Nanobody replacements against ribosomal protein bS6

The target was bS6, a protein of the small ribosomal subunit, from Planctomycetota.

Target sequence: MALNVYEGMFILDSGRYARDPEGVAAQVNKLVTDAGGEILVSRQWEERRLAYPIKGQRKGLYWLMYFRLDSLQLAELNRQFDLYDANIRNLFIKIDPRIVDELVKHAEAGPAAMADRQLPDLEEDEEGTEEDYEEDEE

Starting nanobody (VHH): QGQLVESGGGLVQPGGSLRLSCADAGDTFSNNRMAWYRQAPGKERELVARISAWGGIKYADFVKGRFTISRDNAKSTLYLQMNSLKPEDTAMYYCARRLSMIFPLPYWGQGTRVTVSA

Predicted complex (target, then binder):
Amino acid sequence: MALNVYEGMFILDSGRYARDPEGVAAQVNKLVTDAGGEILVSRQWEERRLAYPIKGQRKGLYWLMYFRLDSLQLAELNRQFDLYDANIRNLFIKIDPRIVDELVKHAEAGPAAMADRQLPDLEEDEEGTEEDYEEDEE
Amino acid sequence: QGQLVESGGGLVQPGGSLRLSCADAGDTFSNNRMAWYRQAPGKERELVARISAWGGIKYADFVKGRFTISRDNAKSTLYLQMNSLKPEDTAMYYCARRLSMIFPLPYWGQGTRVTVSA
Repeated sequence: MALNVYEGMFILDSGRYARDPEGVAAQVNKLVTDAGGEILVSRQWEERRLAYPIKGQRKGLYWLMYFRLDSLQLAELNRQFDLYDANIRNLFIKIDPRIVDELVKHAEAGPAAMADRQLPDLEEDEEGTEEDYEEDEE
Repeated sequence: QGQLVESGGGLVQPGGSLRLSCADAGDTFSNNRMAWYRQAPGKERELVARISAWGGIKYADFVKGRFTISRDNAKSTLYLQMNSLKPEDTAMYYCARRLSMIFPLPYWGQGTRVTVSA
């Protein structure tokens, strides 16, 4: 087992968030802390129109989290988020410990402060499909 | 640590083929976006192909069906099959992994050289 820092990006149901923002945020955080995680930053990133509908949703709320977690808990954490209705999609990637402080600092500053930001690939395609975009050439 | 190591480059005649490989030893169950970039002398690095966390693929317009990106998660290896190579494809080819979803800057390998000439 290894204690790692992860970057989590979530696409949350924006309608559910609008109706109960504190409840949705609390549940997202709770799933991580229930798995034994320590949250370093957890915040709304931005609401965006999706490139294509995901679970029938045409827009979603991007949510960013940095958290410390035992690597053995990651599969169960993913499963718990798959079961959570307000979570449309999520992706966790392992972060090099040497850049964690810088990333947390940028997360606290917000998306407008990011000069070279690009959208996460959470919405570029559904699993296994290449045909939703004009880039699918030969 | 978690280094990307490219291989498979070389000298090839126009119309020839090469298969590039990239081993990613540091990322075993985090399904990262991976990409191939290239840089010709005096030019900026440019995207060749990328594969998303869920398997979606994008190619640069100049690829025109000549290259195929793929990954083998069991071997933690990314591939680029290059067919119908042209002199314009001459460049250093780099494997890339992102360090973060909120930054575009990838972690680069050392690169493998591809030279296409008669």

The site spanned the target's strands (including E7, M9, W45, L64 and R89 to K94), a helix bearing L103 and H106, and a loop leading into the acidic tail. The nanobody set CDR3 against the strands and helix, with CDR1 near target I93 and CDR2 near target L91 and D121. All structures and outcomes here were computed, and none was checked by experiment.

Numbering is sequential along each chain, with no antibody scheme applied. Residues belong to the nanobody unless marked as the target's.

Round 1. With S30A+S100N, predicted affinity fell below that of the start. S30 in CDR1 had no stable contact, whereas S100 in CDR3 had hydrogen-bonded to target E7 and rested against target L103. The variant could not be placed reliably. Asparagine may have been too large for the serine's niche, though its effect was not isolated.

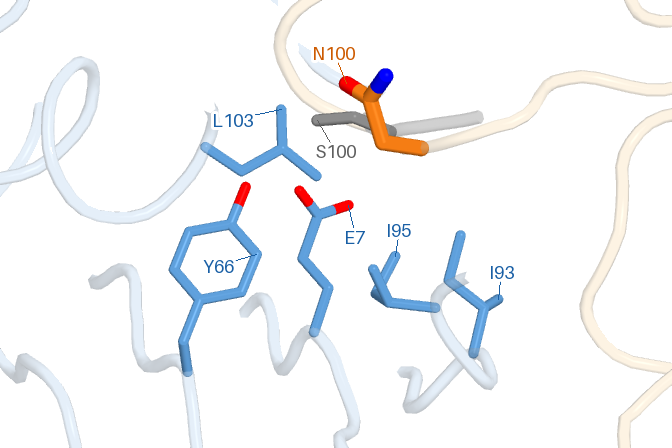
S100N, with the old side chain in gray, the new one in orange and target residues, including E7, Y66 and L103, in blue. Each close-up shows one of several predicted models, with close polar atoms joined by dashes; the text goes by what most predictions agree on, which may be fewer bonds.

Round 2. W54N+F103E was predicted to be very harmful. W54 in CDR2 had lain against target R89, D121 and L122, and F103 in CDR3 against target L103, H106 and M114. No dependable pose emerged, plausibly because two broad aromatic surfaces had given way to smaller polar groups.

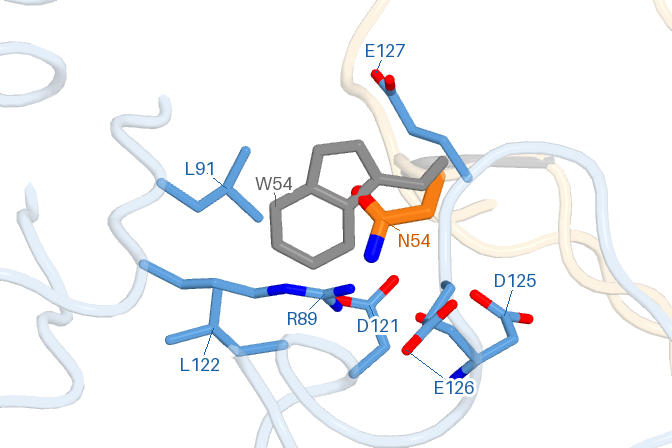
W54N overlaid on the earlier pose, near target R89, D121 and L122.

Round 3. W54Q+L99I made the nanobody far less likely to bind, by the model. The W54 ring was again removed, and L99 in CDR3, which had touched target I99, became branched closer to the backbone. The binding geometry was uncertain, so lost aromatic packing was only a likely cause. The start remained the running best.

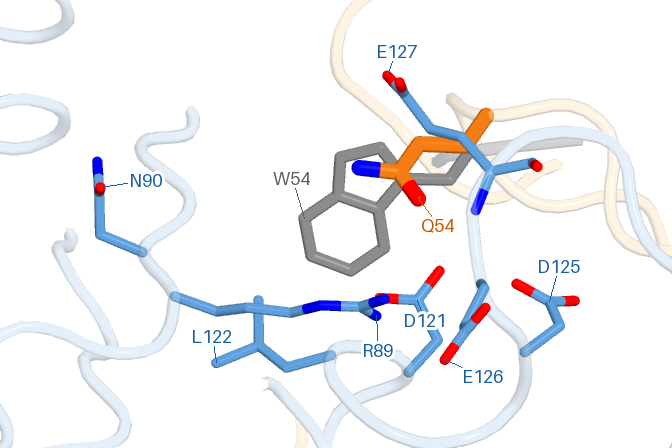
W54Q overlaid on the earlier pose, near target R89, N90, D121 and L122.

Round 4. N31Q+P106D improved the modelled interface and became the running best. In CDR1, N31 had only grazed target L91, and the longer glutamine packed against it. Position 106 in CDR3 had no lasting contact before or after. The pose moved, and R98 lost its salt bridge to target D121. Glutamine's reach may have helped, but an indirect effect of D106 could not be excluded.

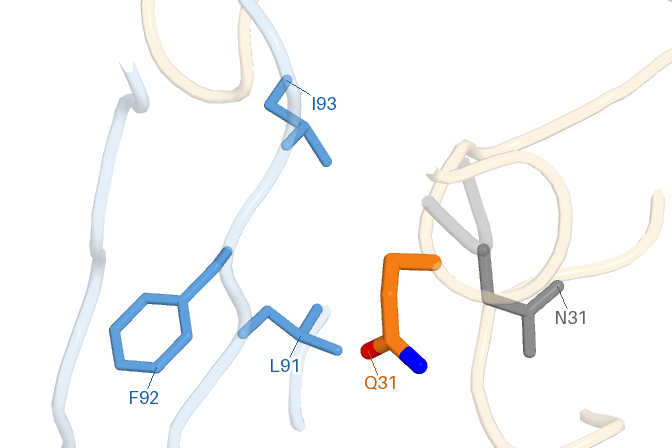
N31Q beside target L91, F92 and I93.

Round 5. Q31G+N32A was inferior to the running best by the score. Glycine kept only a faint touch on target L91, and alanine gave up N32's contact with target I93. In the shifted pose, S52 and W54 reached target D125 and F103 reached target W45, which apparently did not make up for trimming CDR1.

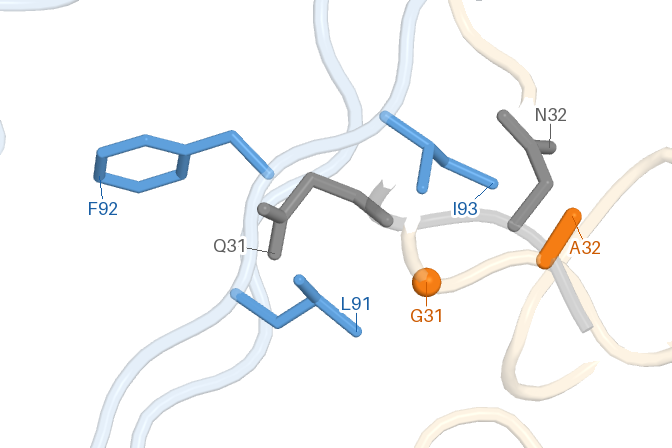
Q31G+N32A facing target L91, F92 and I93.

Round 6. R50G+R98P sent predicted affinity sharply down. In the running best, R50 in CDR2 formed a salt bridge with target E124, and R98 in CDR3 hydrogen-bonded to target Q118. The variant had no trustworthy placement. Removing positive charges near an acidic tail could have been costly, as could proline's restriction of the CDR3 backbone.

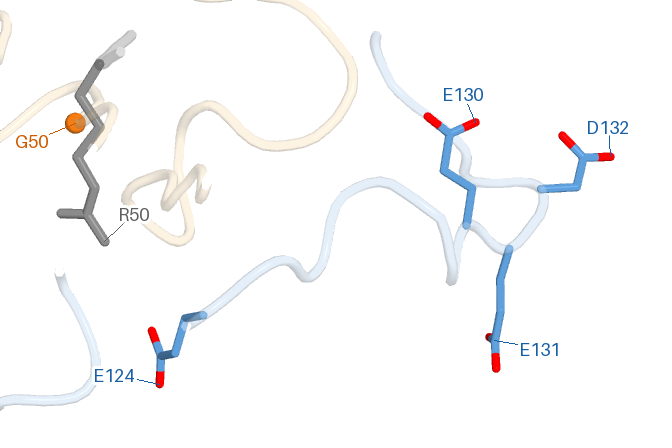
R50G with target E124, E130, E131 and D132.

Round 7. Under Q31L+I102M, the modelled interface deteriorated badly. L31 only brushed target L91 and I93, losing glutamine's firmer contact. In CDR3, M102 kept isoleucine's partners, target W45 and L64, and added target M9 and P120 as the nanobody shifted. The wider contact may have reflected a less favorable seating.

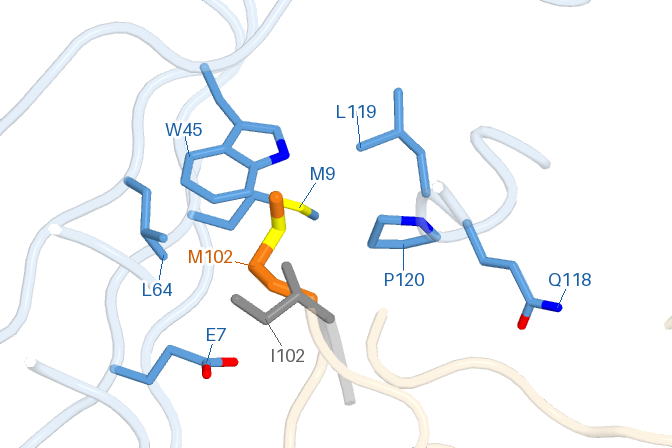
I102M among target M9, W45, L64 and P120.

Round 8. S100R+L105S was predicted to be strongly harmful. It removed the serine that bonded to target E7 and a CDR3 leucine that lightly touched target I99, and no credible pose resulted. Although arginine can pair with glutamate, this round and the first both suggested limited room at position 100.

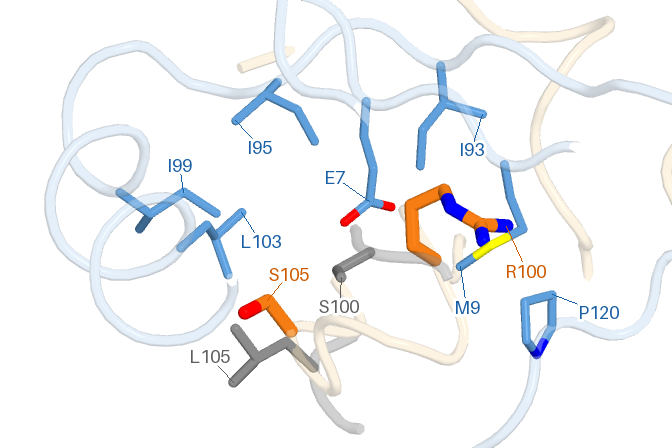
S100R+L105S overlaid on the earlier pose, near target E7, I99 and L103.

Round 9. Predicted affinity fell with T28E+M101Y. T28 in CDR1 had contacted target I93 and K94 and hydrogen-bonded to the latter's backbone; glutamate kept none of this. In CDR3, Y101 retained the backbone hydrogen bond to target E7 but lost methionine's packing against target E7, G8 and M9 in an altered pose. Either loss could have been responsible.

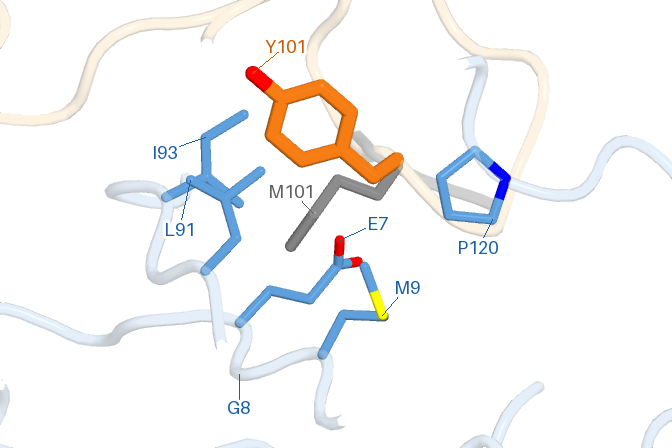
M101Y among target E7, G8, M9, L91, I93 and P120.

Round 10. A53K+L99I was far inferior by the score. A53 in CDR2 had sat against target L91, which lysine hardly touched, and Q31 also lost its packing there as the pose changed. The new isoleucine met target I99, whereas leucine had skimmed target I93 and I95. A long, charged side chain may have pushed the nanobody off the hydrophobic target L91, although L99I had now appeared in two poor variants.

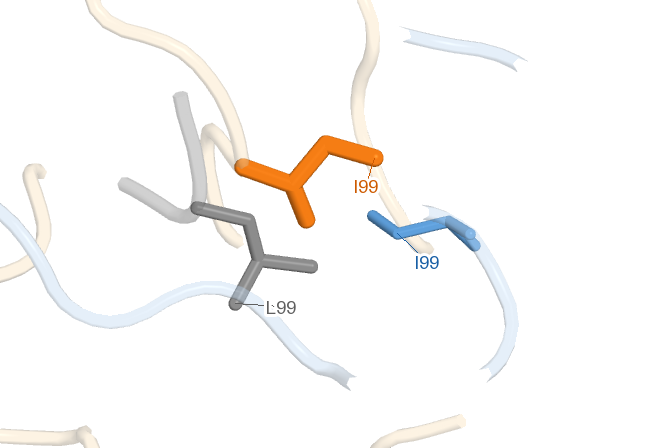
The nanobody's L99I beside target I99.

Round 11. A53G+P104E raised predicted affinity, and both replacements were carried forward. Glycine made less contact with target L91 than alanine had, while position 104 in CDR3 grazed target Q118 before and after. The nanobody resettled, and W54 gained a hydrogen bond to the backbone of target N90. The benefit may therefore have been indirect, with more pliable loops letting W54 fit better.

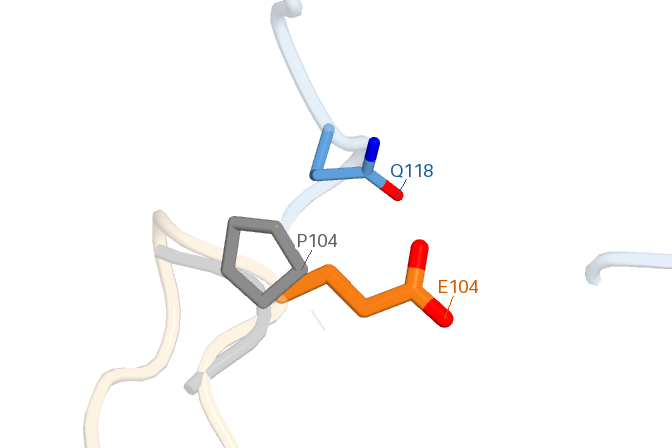
P104E next to target Q118.

Round 12. W54M+E104S left the design much less likely to bind, by the model. W54 had covered target I11, R89, N90, L91 and E123. Methionine met target R89, L91, L122 and D125 in a shifted pose but lacked the hydrogen bond to target N90, and S104 had no persistent contact. Together with rounds 2 and 3, this pointed to a need for tryptophan's broad ring and perhaps its NH donor.

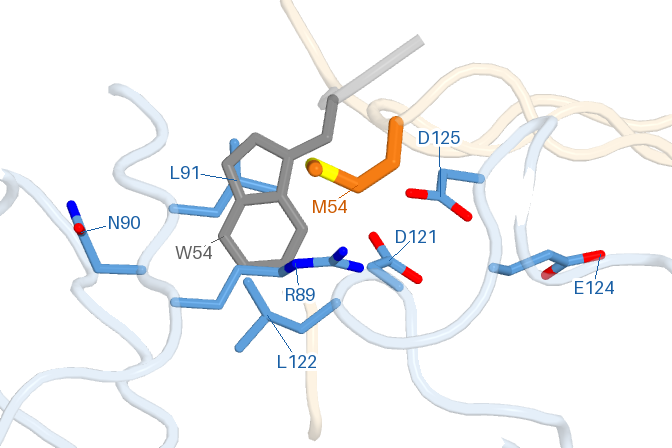
W54M among target R89, N90, L91, L122 and D125.

Round 13. With N32L+M101W, predicted affinity dropped steeply. N32 had leaned on target I93, and M101 had nestled among target E7, M9, L91 and I93. The model found no convincing arrangement for the variant. Tryptophan may have overfilled the methionine's space, but the CDR1 replacement could also have contributed.

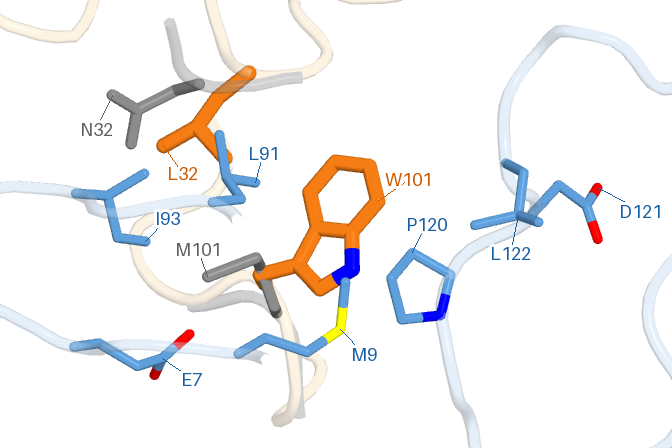
N32L+M101W with target E7, M9, L91 and I93.

Round 14. K58Y+M101Y caused the modelled interface to deteriorate greatly. Position 58 in CDR2 went from no regular contact to a glancing one with target Y133. Y101 kept most of methionine's partners, trading packing against target E7 for target D125 as the pose moved. These contacts did not explain so large a decline, though burying a hydroxyl among hydrophobic residues can be costly.

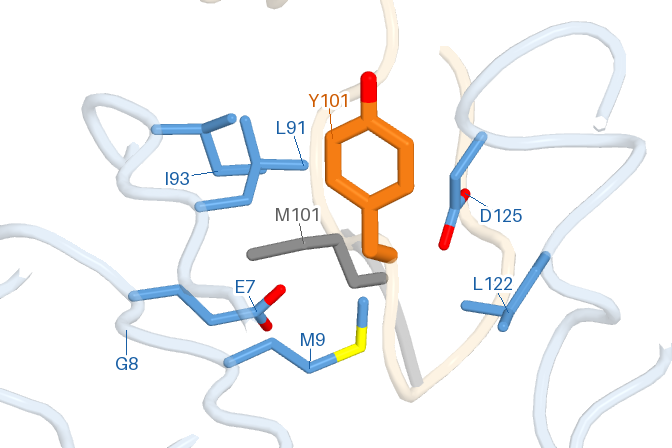
M101Y with target E7, M9, L91, I93 and D125.

Round 15. With R33Q+M101F, predicted affinity rose sharply, giving a new running best. In CDR1, Q33 dropped arginine's marginal contact with target D121. F101 preserved all of methionine's contacts and added target G8 and P120. The pose adjusted, bringing D27 into a salt bridge with target K94 and T28 against target I93. Phenylalanine probably filled the space without tyrosine's hydroxyl or tryptophan's bulk, although its share could not be separated from that of R33Q.

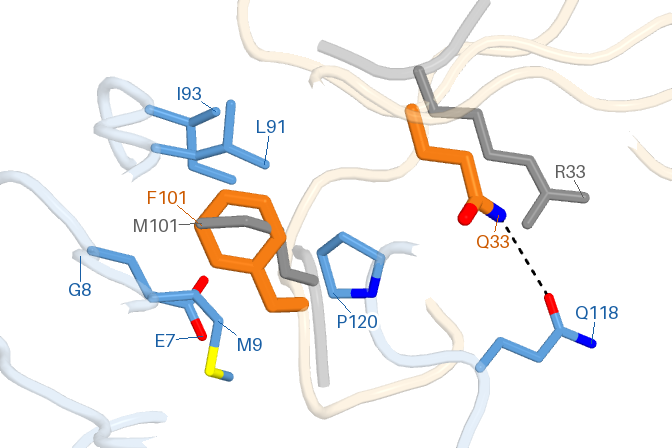
R33Q+M101F with target E7, G8, M9, L91, I93 and P120.

Round 16. G56D+F103G was predicted to be harmful. G56 in CDR2 had shared a backbone-to-backbone hydrogen bond with target D121; aspartate instead packed against it and bonded to target Y52. G103 lost all the ring's contacts with target L103, H106 and M114, and the shift cost S52 its hold on target P120 and D121. Both loops seemed to have given up useful interactions.

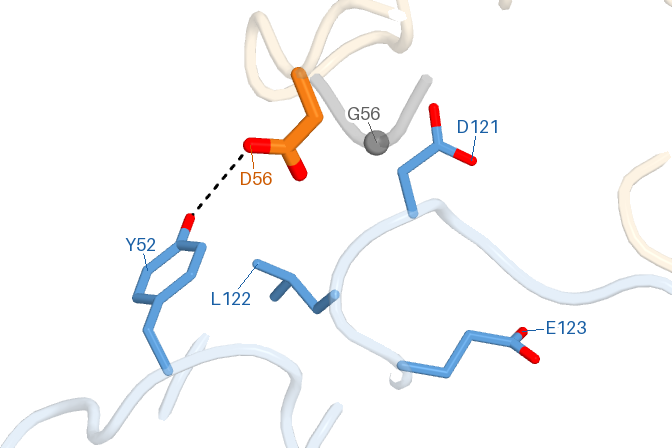
G56D near target Y52, D121, L122 and E123.

Round 17. Q33N+E104H proved inferior by the score. N33 gained a hydrogen bond to the backbone of target Q118, and H104 bonded to and packed against the same residue, while removing a negative charge near target D116. These changes looked favorable and did not explain the result. F101 did lose contact with target G8, which may have mattered more.

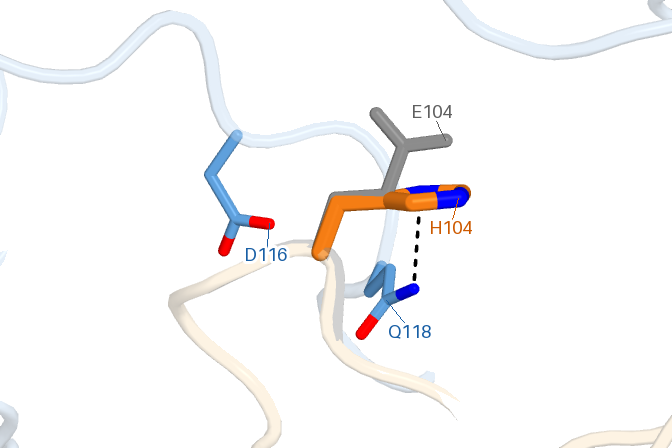
E104H beside target D116 and Q118.

Round 18. I102Y+E104Y made binding far less likely, by the model. Y102 kept target W45 and L64, added target E7, M9 and L119, and hydrogen-bonded to the backbone of target W63. Y104 lay against target Q118, replacing the charge near target D116. However, the nanobody moved, detaching N32 from target I93 and S52 from target P120 and D121. Extra bulk in CDR3 may have unseated the other loops.

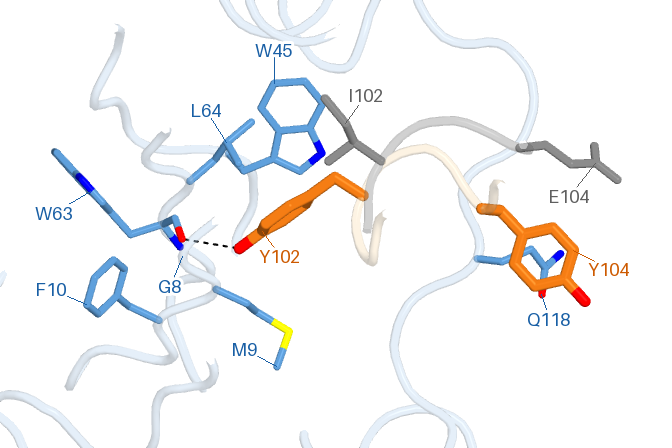
I102Y+E104Y among target M9, W45, W63, L64 and Q118.

The best design overall came from round 15 and carried N31Q+R33Q+A53G+M101F+P104E+P106D. Its interface was modelled with confidence, and its predicted affinity was far above that of the start.

Final sequence: QGQLVESGGGLVQPGGSLRLSCADAGDTFSQNQMAWYRQAPGKERELVARISGWGGIKYADFVKGRFTISRDNAKSTLYLQMNSLKPEDTAMYYCARRLSFIFELDYWGQGTRVTVSA

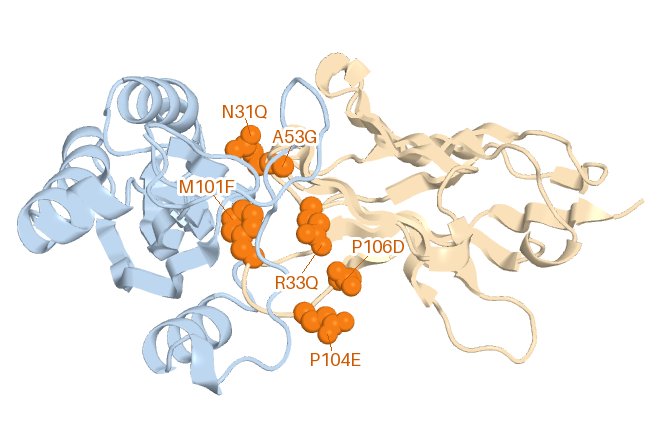
The final complex, with the target in pale blue, the nanobody in pale orange and the side chains that differ from the start as orange spheres.

The predictions favored a closely fitted hydrophobic CDR3: F101 among target M9, L91 and I93, a compact I102 on target W45 and L64, and an aromatic F103 against the target helix, with a small S100 bonding to target E7. In CDR2, they favored tryptophan at 54 across target R89 to L91, flanked by glycines at 53 and 56. In CDR1, the polar D27, T28, Q31 and N32 followed the target strand from L91 to K94. Glutamate at 104 and aspartate at 106 belonged to improved designs, but no direct contact showed why.

The predictions disfavored variants that removed the rings at 54 or 103, stripped the CDR1 contacts or the arginines at 50 and 98, enlarged 53 or 100, put methionine or tyrosine at 102, or put tyrosine or tryptophan at 101. Because replacements always came in pairs, these preferences remained inferences. Added local contacts were a poor guide on their own, and the model tended to prefer designs that kept all three loops seated together.